# Side-chain replacements in an antibody Fv against a cyanobacterial UPF0175 family protein

The target is a UPF0175 family protein from Cyanobacteriota, possibly just one domain of it: MSVIISDEILQAAQISESELKREIAILLFQQKKLDLRKARELAGLPLIEFQRELAHRGIAIYEDVTSFQTEVENLKAWGDL

The starting antibody Fv is: VH: EVQLQQSGAELVRPGALVKLSCKASGFSITDHSIHWVKQRPEQGLELIGWINPKKGIIIYDPKFQDKASITADTSSNTAYLQLSSLTSEDTAVYYCARGANQYLDYWGQGTTLTVSS VL: DIKMTQSPSSMSASLGESVTITCKASRDIYRDLSWYQQKPWKSPKTLIYYANYLADGVPSRFSGSGSGQDYSLTISSLESDDTATYYCLQTSDLPLTFGSGTKLELK

Predicted starting complex, target first:
């Protein structure tokens, strides 16, 4: 089951599809309805960019860390963190 | 301009040891991981492993853990791949590549290694 | 280990056609997938990262898509210069694994 938002509504709100997906992803992450990996997938952002977006809004991500520690360690091994 | 310049072709005997080099220019290897990729003749790509020189982290694919040794010398901006106990299965082209944001963004020209009795 | 199933293994297409190459992961890789082009006797060249971001200097006729386990590379308006082998790479989990490659030839 999918949710469809018309072009008319997007145009009226002056928001792109990608911007809307990003806002929804951040909301669902804040509400703990999506974990970090699913939230960044919905947002269409790599982990680093998604973390920057969360930091810009003052949203912490390290309090529930067990399932994403592997992702963070991989980024550290690449030199991205 | 980012470049990875690899050492020249090697012809070696079975059982020998070889050390391949990958010299970076246009960036410091302390700012990026350096990855090594194997390609046997007319075969696909296999990741061997990589090094993060800044943090001293070295990761190997388990298939290469007893075959390969990856090091880096930050003063010469060069990464190295050492292969030991060479056999004909090690005959391949070896690439180095720069890691960025969980992908490989620049590739060296490759070094051909031939292991021949 | 995450297995990457790449298809087709080879294909032929005509100039100006559009082709699609697929990679399927054995589990979710969360868009941590990149695409590489390797022309005969050359080193690989990066095309796409994070499933659909175009690397610098890559023509817009290359595009990537996908999420979860299923990913594609589409090449529109094929040119003779597109004769190459194409590889995907997953970087979601260790060990990092390449697809087996797709050899594309122009008729």
């Amino acid at each position: 089951m999918s949710v469809i938002i018309s072009d008319e509504i997007l145009q009226a709100a002056q928001i792109s599809e990608s911007e809307l997906k990003r806002e929804i992803a951040i909301l669902l992450f804040q509400q703990k309805k999506l974990d970090l990996r699913k939230a960044r997938e919905l947002a269409g952002l790599p982990l680093i960019e998604f973390q920057r977006e969360l930091a810009h809004r003052g949203i912490a991500i390290y309090e529930d860390v067990t399932s994403f520690q592997t992702e963070v360690e991989n980024l550290k091994a690449w030199g991205d963190l | 301009e980012v470049q990875l310049q690899q050492s020249g072709a090697e012809l070696v005997r079975p059982g020998a040891l070889v050390k391949l080099s990958c010299k970076a220019s246009g960036f410091s290897i302390t700012d990026h991981s350096i990855h090594w990729v194997k390609q046997r003749p007319e075969q696909g790509l296999e990741l061997i492993g990589w090094i993060n020189p800044k943090k001293g982290i070295i990761i190997y694919d388990p298939k290469f853990q007893d075959k390969a040794s990856i090091t880096a010398d930050t003063s010469s901006n060069t990464a190295y791949l050492q292969l030991s106990s060479l056999t004909s299965e090690d005959t391949a082209v070896y690439y180095c590549a720069r890691g960025a944001n969980q992908y490989l963004d620049y590739w060296g020209q490759g070094t051909t290694l031939t292991v021949s009795s | 280990d995450i297995k990457m199933t790449q298809s087709p293994s080879s294909m032929s297409a005509s100039l100006g056609e559009s082709v699609t190459i697929t990679c399927k992961a054995s589990r979710d890789i969360y868009r941590d997938l990149s695409w590489y082009q390797q022309k005969p006797w050359k080193s690989p060249k990066t095309l796409i990262y994070y499933a659909n971001y175009l690397a610098d200097g890559v023509p817009s006729r290359f595009s990537g898509s996908g999420s979860g386990q299923d990913y594609s590379l589409t090449i529109s308006s094929l040119e003779s210069d597109d004769t190459a082998t194409y590889y995907c790479l997953q970087t979601s989990d260790l060990p990092l694994t390449f697809g087996s490659g797709t050899k594309l030839e122009l008729k």

Numbering runs sequentially along each chain, not by an antibody scheme. The site covers two stretches of the target. One runs from helical Arg37, Lys38, Arg40 and Glu41 through a loop (Gly44, Leu45, Pro46) to helical Glu49. The other takes in helical Glu71 and Asn74 to Trp78, then the tail of Gly79, Asp80 and Leu81.

All the structures and shifts in binding here come from computation, not experiment. The starting Fv has no reliably modelled position on the target, and each mutant is built from and compared with the best design so far.

## Mutant 1: VL Y50W

This replacement swaps Tyr50 in CDR-L2 for the larger, two-ring tryptophan. With the starting pose uncertain, the tyrosine has no contacts we can assign.

Predicted affinity is lower, so tyrosine stays. The mutant cannot be placed reliably either, which leaves no structural explanation.

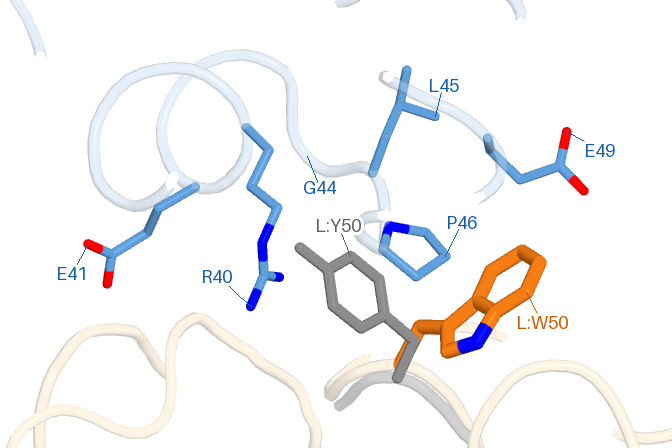
VL Y50W near target Arg40, Glu41, Gly44, Leu45, Pro46 and Glu49, with the old side chain gray, the new one orange and target residues blue. Only one of the repeated predictions is pictured each time, with dashes for its possible hydrogen bonds; the text follows the consensus of the predictions, so the two can differ.

## Mutant 2: VH I57M and VL Y50Q

VH Ile57 in CDR-H2 becomes a flexible methionine, and VL Tyr50 becomes a polar glutamine. Neither original residue has known partners yet.

The pair gives lower predicted affinity and is dropped. The pose remains unresolved, and we cannot tell which replacement is responsible.

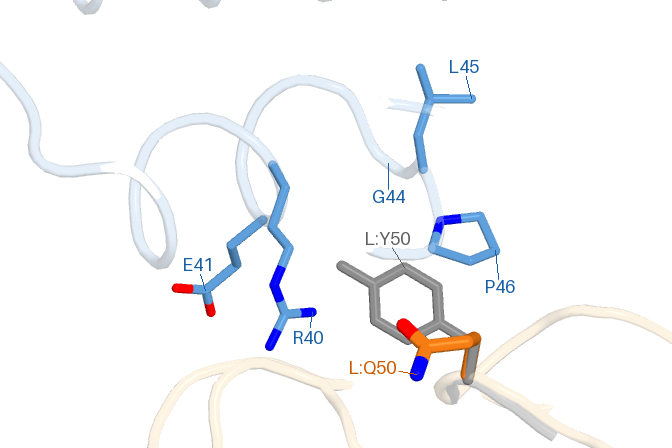
VL Y50Q with target Arg40, Glu41, Gly44, Leu45 and Pro46.

## Mutant 3: VL L96D

Leu96 in CDR-L3, also without assignable contacts, changes to aspartate. That puts a negative charge in place of a hydrocarbon at a position that usually lies near the junction of VH and VL.

Predicted affinity is higher, and this becomes the best design so far. There is now a credible pose, in which Asp96 just grazes target Trp78. So faint a contact does not explain the gain, though the replacement may act indirectly on the surrounding loops.

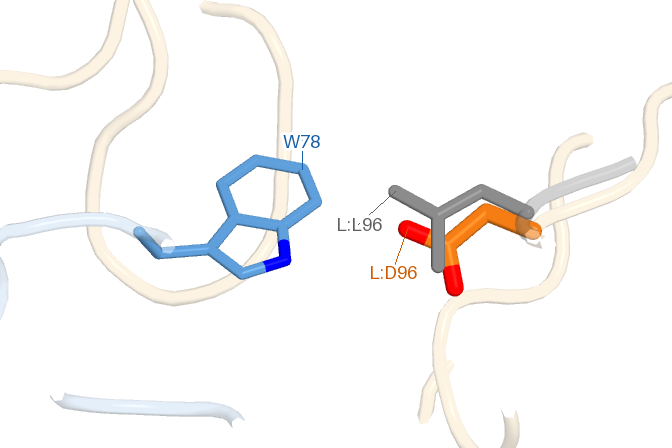
VL L96D beside target Trp78.

## Mutant 4: VH S33D

Ser33 in CDR-H1 is replaced by aspartate. The serine lies against target Trp78 and hydrogen bonds to its backbone, and the two main chains are hydrogen bonded as well.

Here predicted affinity is far lower, and the mutant is discarded. It no longer docks convincingly. A serine hydroxyl can donate a hydrogen bond to a backbone carbonyl, whereas a carboxylate normally cannot, and the larger group probably crowds this close approach.

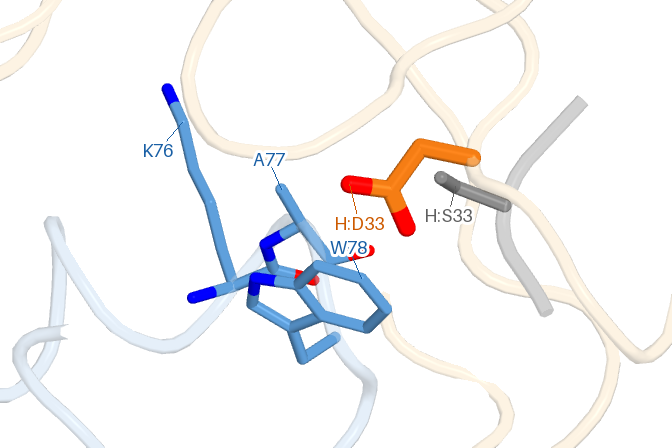
VH S33D with target Lys76, Ala77 and Trp78.

## Mutant 5: VL Y30D

Tyr30 in CDR-L1 rests against target Arg37 and Lys38, while its backbone hydrogen bonds to Arg40. The replacement brings an aspartate to this basic patch.

The result is much lower predicted affinity, with no dependable pose, so Tyr30 is retained. Arginine and lysine have long hydrocarbon stems that a ring can cover. A short carboxylate apparently cannot make up for that surface, even with a complementary charge.

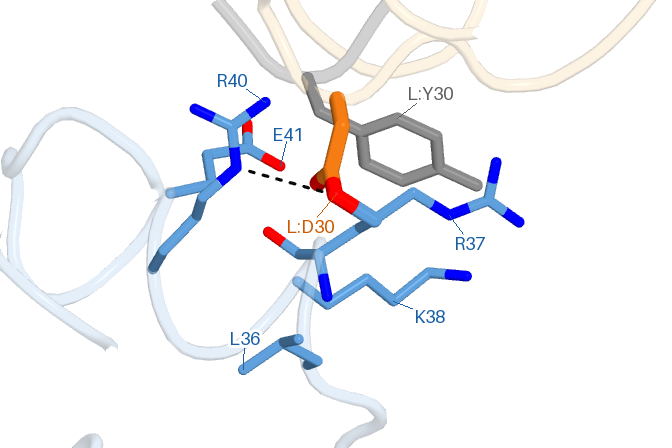
VL Y30D among target Leu36, Arg37, Lys38, Arg40 and Glu41.

## Mutant 6: VL D93L

Asp93 in CDR-L3 forms a salt bridge with target Arg37. Leucine has a similar branched shape but no charge.

Predicted affinity is far lower, and the aspartate stays. The Fv loses its defined placement, probably because leucine offers nothing to pair with the arginine's guanidinium group.

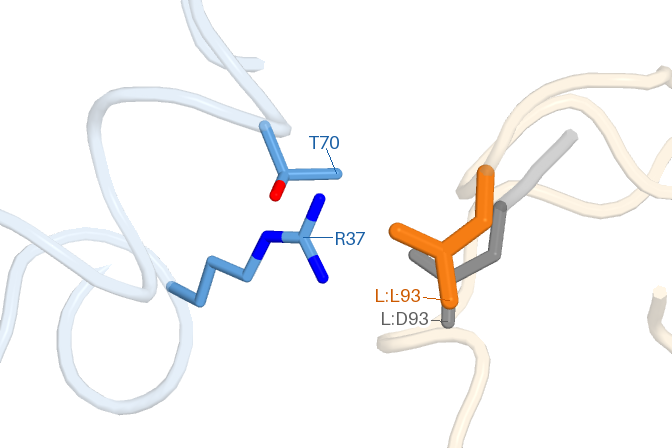
VL D93L with target Arg37 and Thr70.

## Mutant 7: VH G99D

Gly99 in CDR-H3 makes only glancing contact with target Trp78. Aspartate adds both volume and charge there.

This mutant's predicted affinity is much lower, and it is set aside. No trustworthy pose emerges. The glycine may be leaving room that the tryptophan needs, and an acid could also be unwelcome near target Asp80.

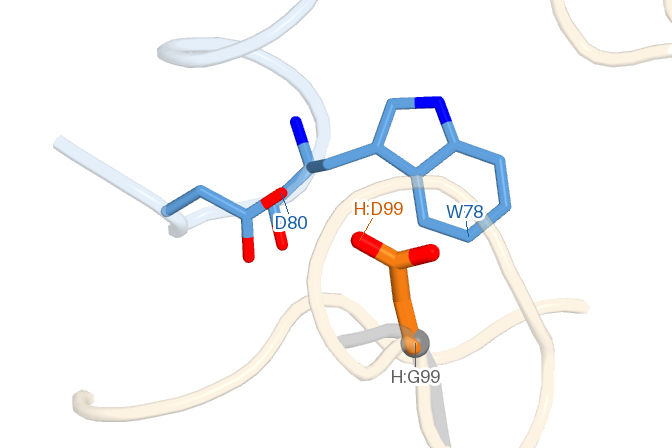
VH G99D laid onto the earlier design's pose, with target Trp78 and Asp80.

## Mutant 8: VH Y103S

Tyr103, further along CDR-H3, also only brushes target Trp78. Serine removes the ring but keeps a hydroxyl.

Predicted affinity comes out higher, so VH Y103S joins VL L96D in the best design so far. Ser103 is just as marginal a contact, and the differences appear elsewhere. VH Asn52 hydrogen bonds to the backbone of target Ala77, VH Lys55 settles against Lys76, and VL Asp32 forms a salt bridge with Arg37, while VH Trp50 loses its packing with Ala77. Removing the ring may let the whole Fv seat a little differently.

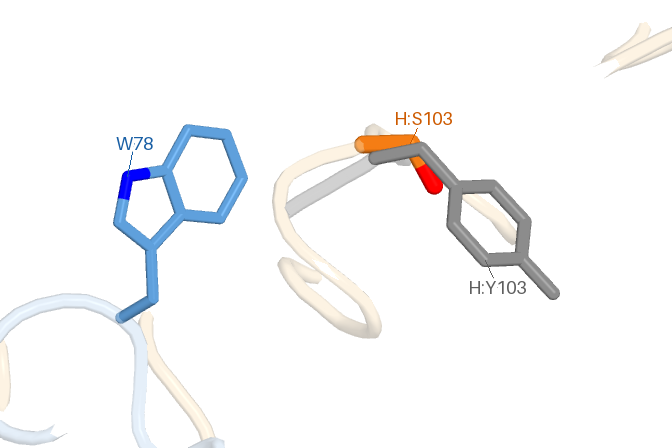
VH Y103S beside target Trp78.

## Mutant 9: VH H35Y and VL D96F

Both positions receive larger aromatic side chains. VH His35 in CDR-H1 sits against target Trp78, which VL Asp96 touches lightly.

Together they leave predicted affinity lower, and neither is kept. Tyr35 now skims target Leu81, and Phe96 leans on Val72. VH Ser33 loses its hydrogen bonds to Trp78, and VH Asn52 its bond to Ala77. The added bulk seems to displace the target's C-terminal stretch, though the effect cannot be pinned on either replacement.

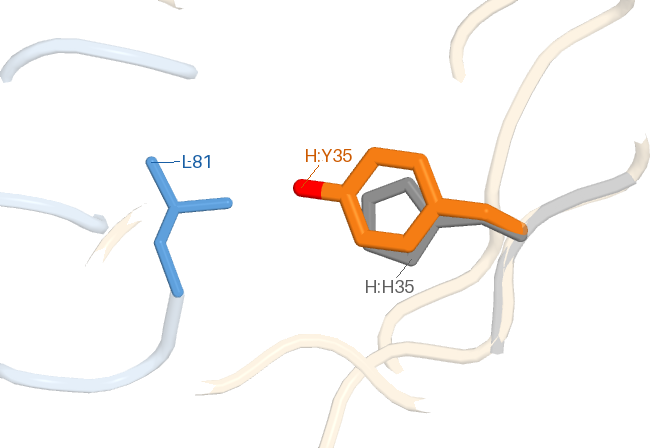
VH H35Y with target Leu81, showing the old binder laid onto the new pose.

## Mutant 10: VH G99A

This time Gly99, at the edge of target Trp78, gains only a methyl group.

Predicted affinity is lower, so glycine remains. Ala99 does make fuller contact with Trp78, and VH Ser33 and Trp50 gain hydrogen bonds to the backbone of target Ala77, with Trp50 also lying against that residue. However, the main-chain bond between Ser33 and Trp78 disappears, along with the VH Asn52 bond to Ala77 and the VH Lys55 contact with Lys76. Taken with G99D, this suggests that even a small side chain nudges the target out of its preferred register.

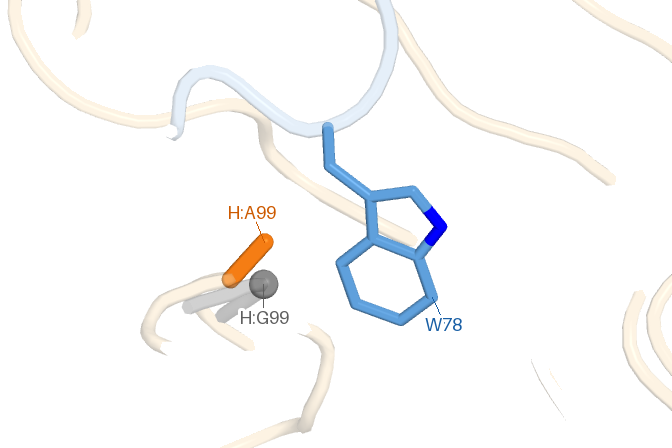
VH G99A beside target Trp78.

## Mutant 11: VH K55Q and VH N101Y

Lys55 in CDR-H2, which lies along target Lys76, becomes glutamine. Asn101 in CDR-H3, whose backbone hydrogen bonds to target Asp80, becomes tyrosine.

The double mutant has lower predicted affinity and is not carried forward. Gln55 scarcely reaches Lys76, while Tyr101 keeps the backbone bond and adds nothing new. Lost packing at position 55 is a plausible cause, but the two replacements are not tested separately.

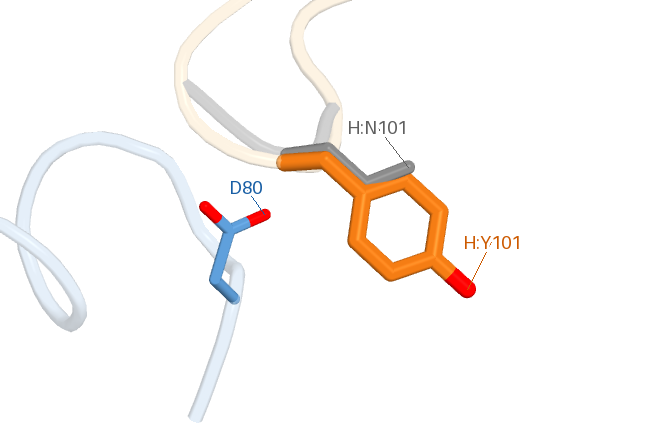
VH N101Y beside target Asp80.

## Mutant 12: VL Y50L

In the current pose, Tyr50 covers target Gly44, Leu45 and Pro46, and hydrogen bonds to Arg40 and the Leu45 backbone. Leucine keeps the hydrophobic character without the ring or hydroxyl.

Predicted affinity is far lower, and the replacement is rejected. The pose becomes uncertain again. A flat ring suits a glycine and proline surface, and branched leucine probably fits it poorly. The earlier tryptophan result suggests that ring size matters too.

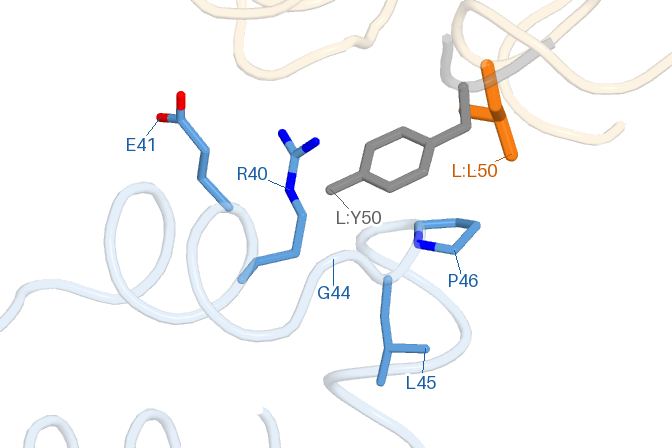
VL Y50L with target Arg40, Glu41, Gly44, Leu45 and Pro46.

## Mutant 13: VL Y50F and VL Y53R

Phenylalanine at position 50 keeps the ring over the target's Gly44 to Pro46 loop but removes the hydrogen-bonding hydroxyl. Nearby Tyr53, which contacts target Pro46 and hydrogen bonds to the Gly44 backbone, becomes arginine.

With both in place, predicted affinity is higher, making this the best design so far. Phe50 covers the same loop without the hydrogen bonds. Arg53 gives up the Gly44 bond, stays against Pro46 and forms a salt bridge with target Glu49. VL Tyr30 also gains contact with target Glu41. The new charge pair may well help, although neither replacement can be credited alone. The hydroxyl at position 50 appears dispensable in this combination.

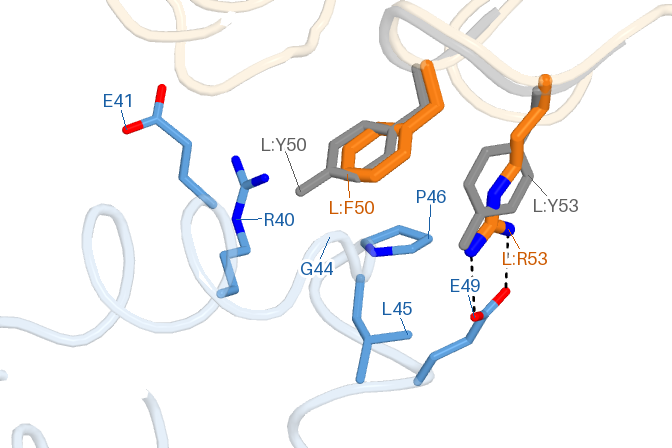
VL Y50F and Y53R with target Arg40, Glu41, Gly44, Leu45, Pro46 and Glu49.

## Mutant 14: VH S33W and VL D93V

VH Ser33, hydrogen bonded to target Trp78, becomes tryptophan. VL Asp93, paired with target Arg37, becomes valine.

Much lower predicted affinity follows, and both are dropped. The model cannot settle on a pose. Either could be enough, since tryptophan probably overfills the space at position 33 and valine, like leucine before it, cannot form the salt bridge.

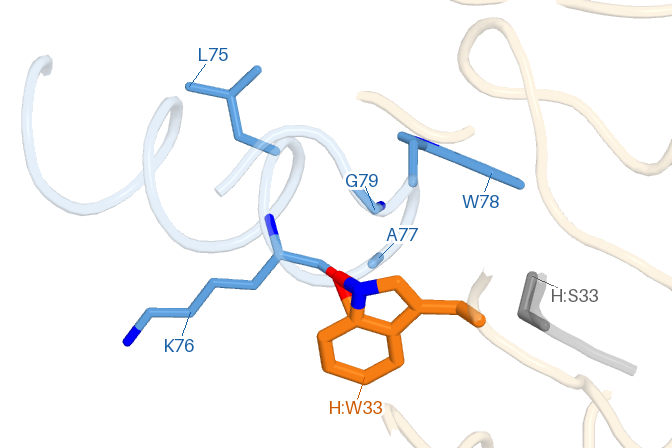
VH S33W with target Leu75, Lys76, Ala77, Trp78 and Gly79.

## Mutant 15: VL S92G

Ser92 in CDR-L3 hydrogen bonds to target Arg37 through both its backbone and its hydroxyl. Glycine removes the side chain.

Predicted affinity is far lower, so serine stays. The backbone bond survives, but VL Asp32 loses its salt bridge to Arg37 and VL Tyr30 its contact with target Glu41. VL Asp28 ends up near the like-charged Glu41, while VH Trp50 regains packing with target Ala77. The hydroxyl probably helps hold Arg37 in position for its other partners, and glycine may also loosen the loop.

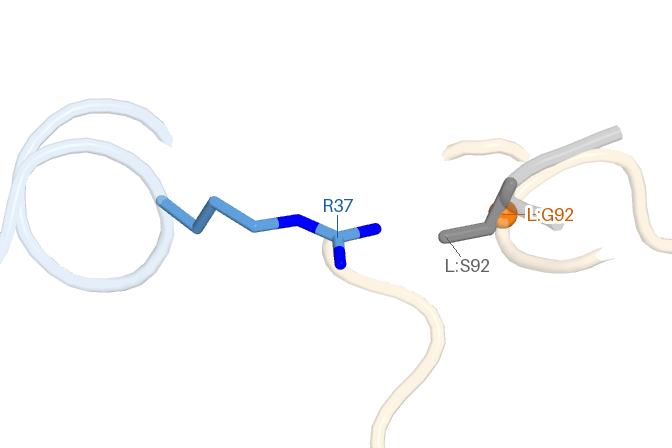
VL S92G beside target Arg37.

## What this target wants from a binder

The best design overall is mutant 13, carrying VH Y103S with VL Y50F, Y53R and L96D: VH: EVQLQQSGAELVRPGALVKLSCKASGFSITDHSIHWVKQRPEQGLELIGWINPKKGIIIYDPKFQDKASITADTSSNTAYLQLSSLTSEDTAVYYCARGANQSLDYWGQGTTLTVSS VL: DIKMTQSPSSMSASLGESVTITCKASRDIYRDLSWYQQKPWKSPKTLIYFANRLADGVPSRFSGSGSGQDYSLTISSLESDDTATYYCLQTSDLPDTFGSGTKLELK

Its predicted affinity is far higher than that of the starting Fv, although the modelled interface is only moderately certain.

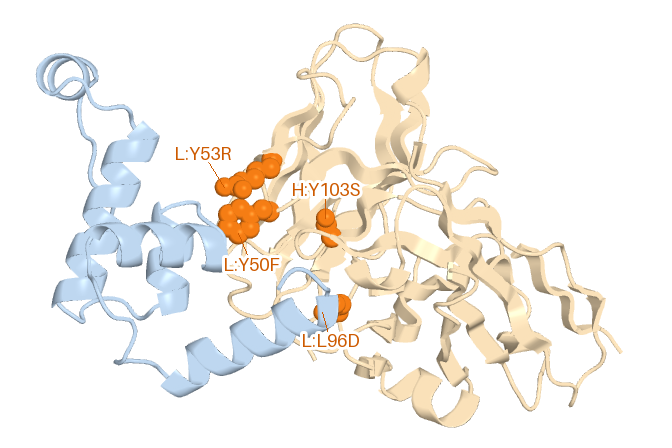
The final complex, with the target pale blue, the binder pale orange and side chains that differ from the start as orange spheres.

Around target Trp78, the predictions favor a snug site without extra bulk. VH His35, Gln102 and Leu104 and VL Thr91 surround the tryptophan, while VH Ser33 hydrogen bonds to its backbone. They favor serine at VH 33, glycine at VH 99 and serine over tyrosine at VH 103. Aspartate is preferred to leucine at VL 96, for reasons the contacts leave unclear.

At the target's basic helix, they favor an acid at VL 93 and a hydroxyl at VL 92 for Arg37, supported by VL Asp32. VL 30 does better with a ring across the arginine and lysine stems than with another acid. Over the target's Gly44 to Pro46 loop, the preferred arrangement is a six-membered aromatic ring at VL 50, combined with an arginine at VL 53 that reaches Glu49.

The predictions argue against crowding Trp78, removing the polar partners of Arg37, and trading a well-seated ring for a charged or aliphatic side chain. A new contact is a poor bargain when it disturbs the hydrogen bonds that appear to hold the pose together.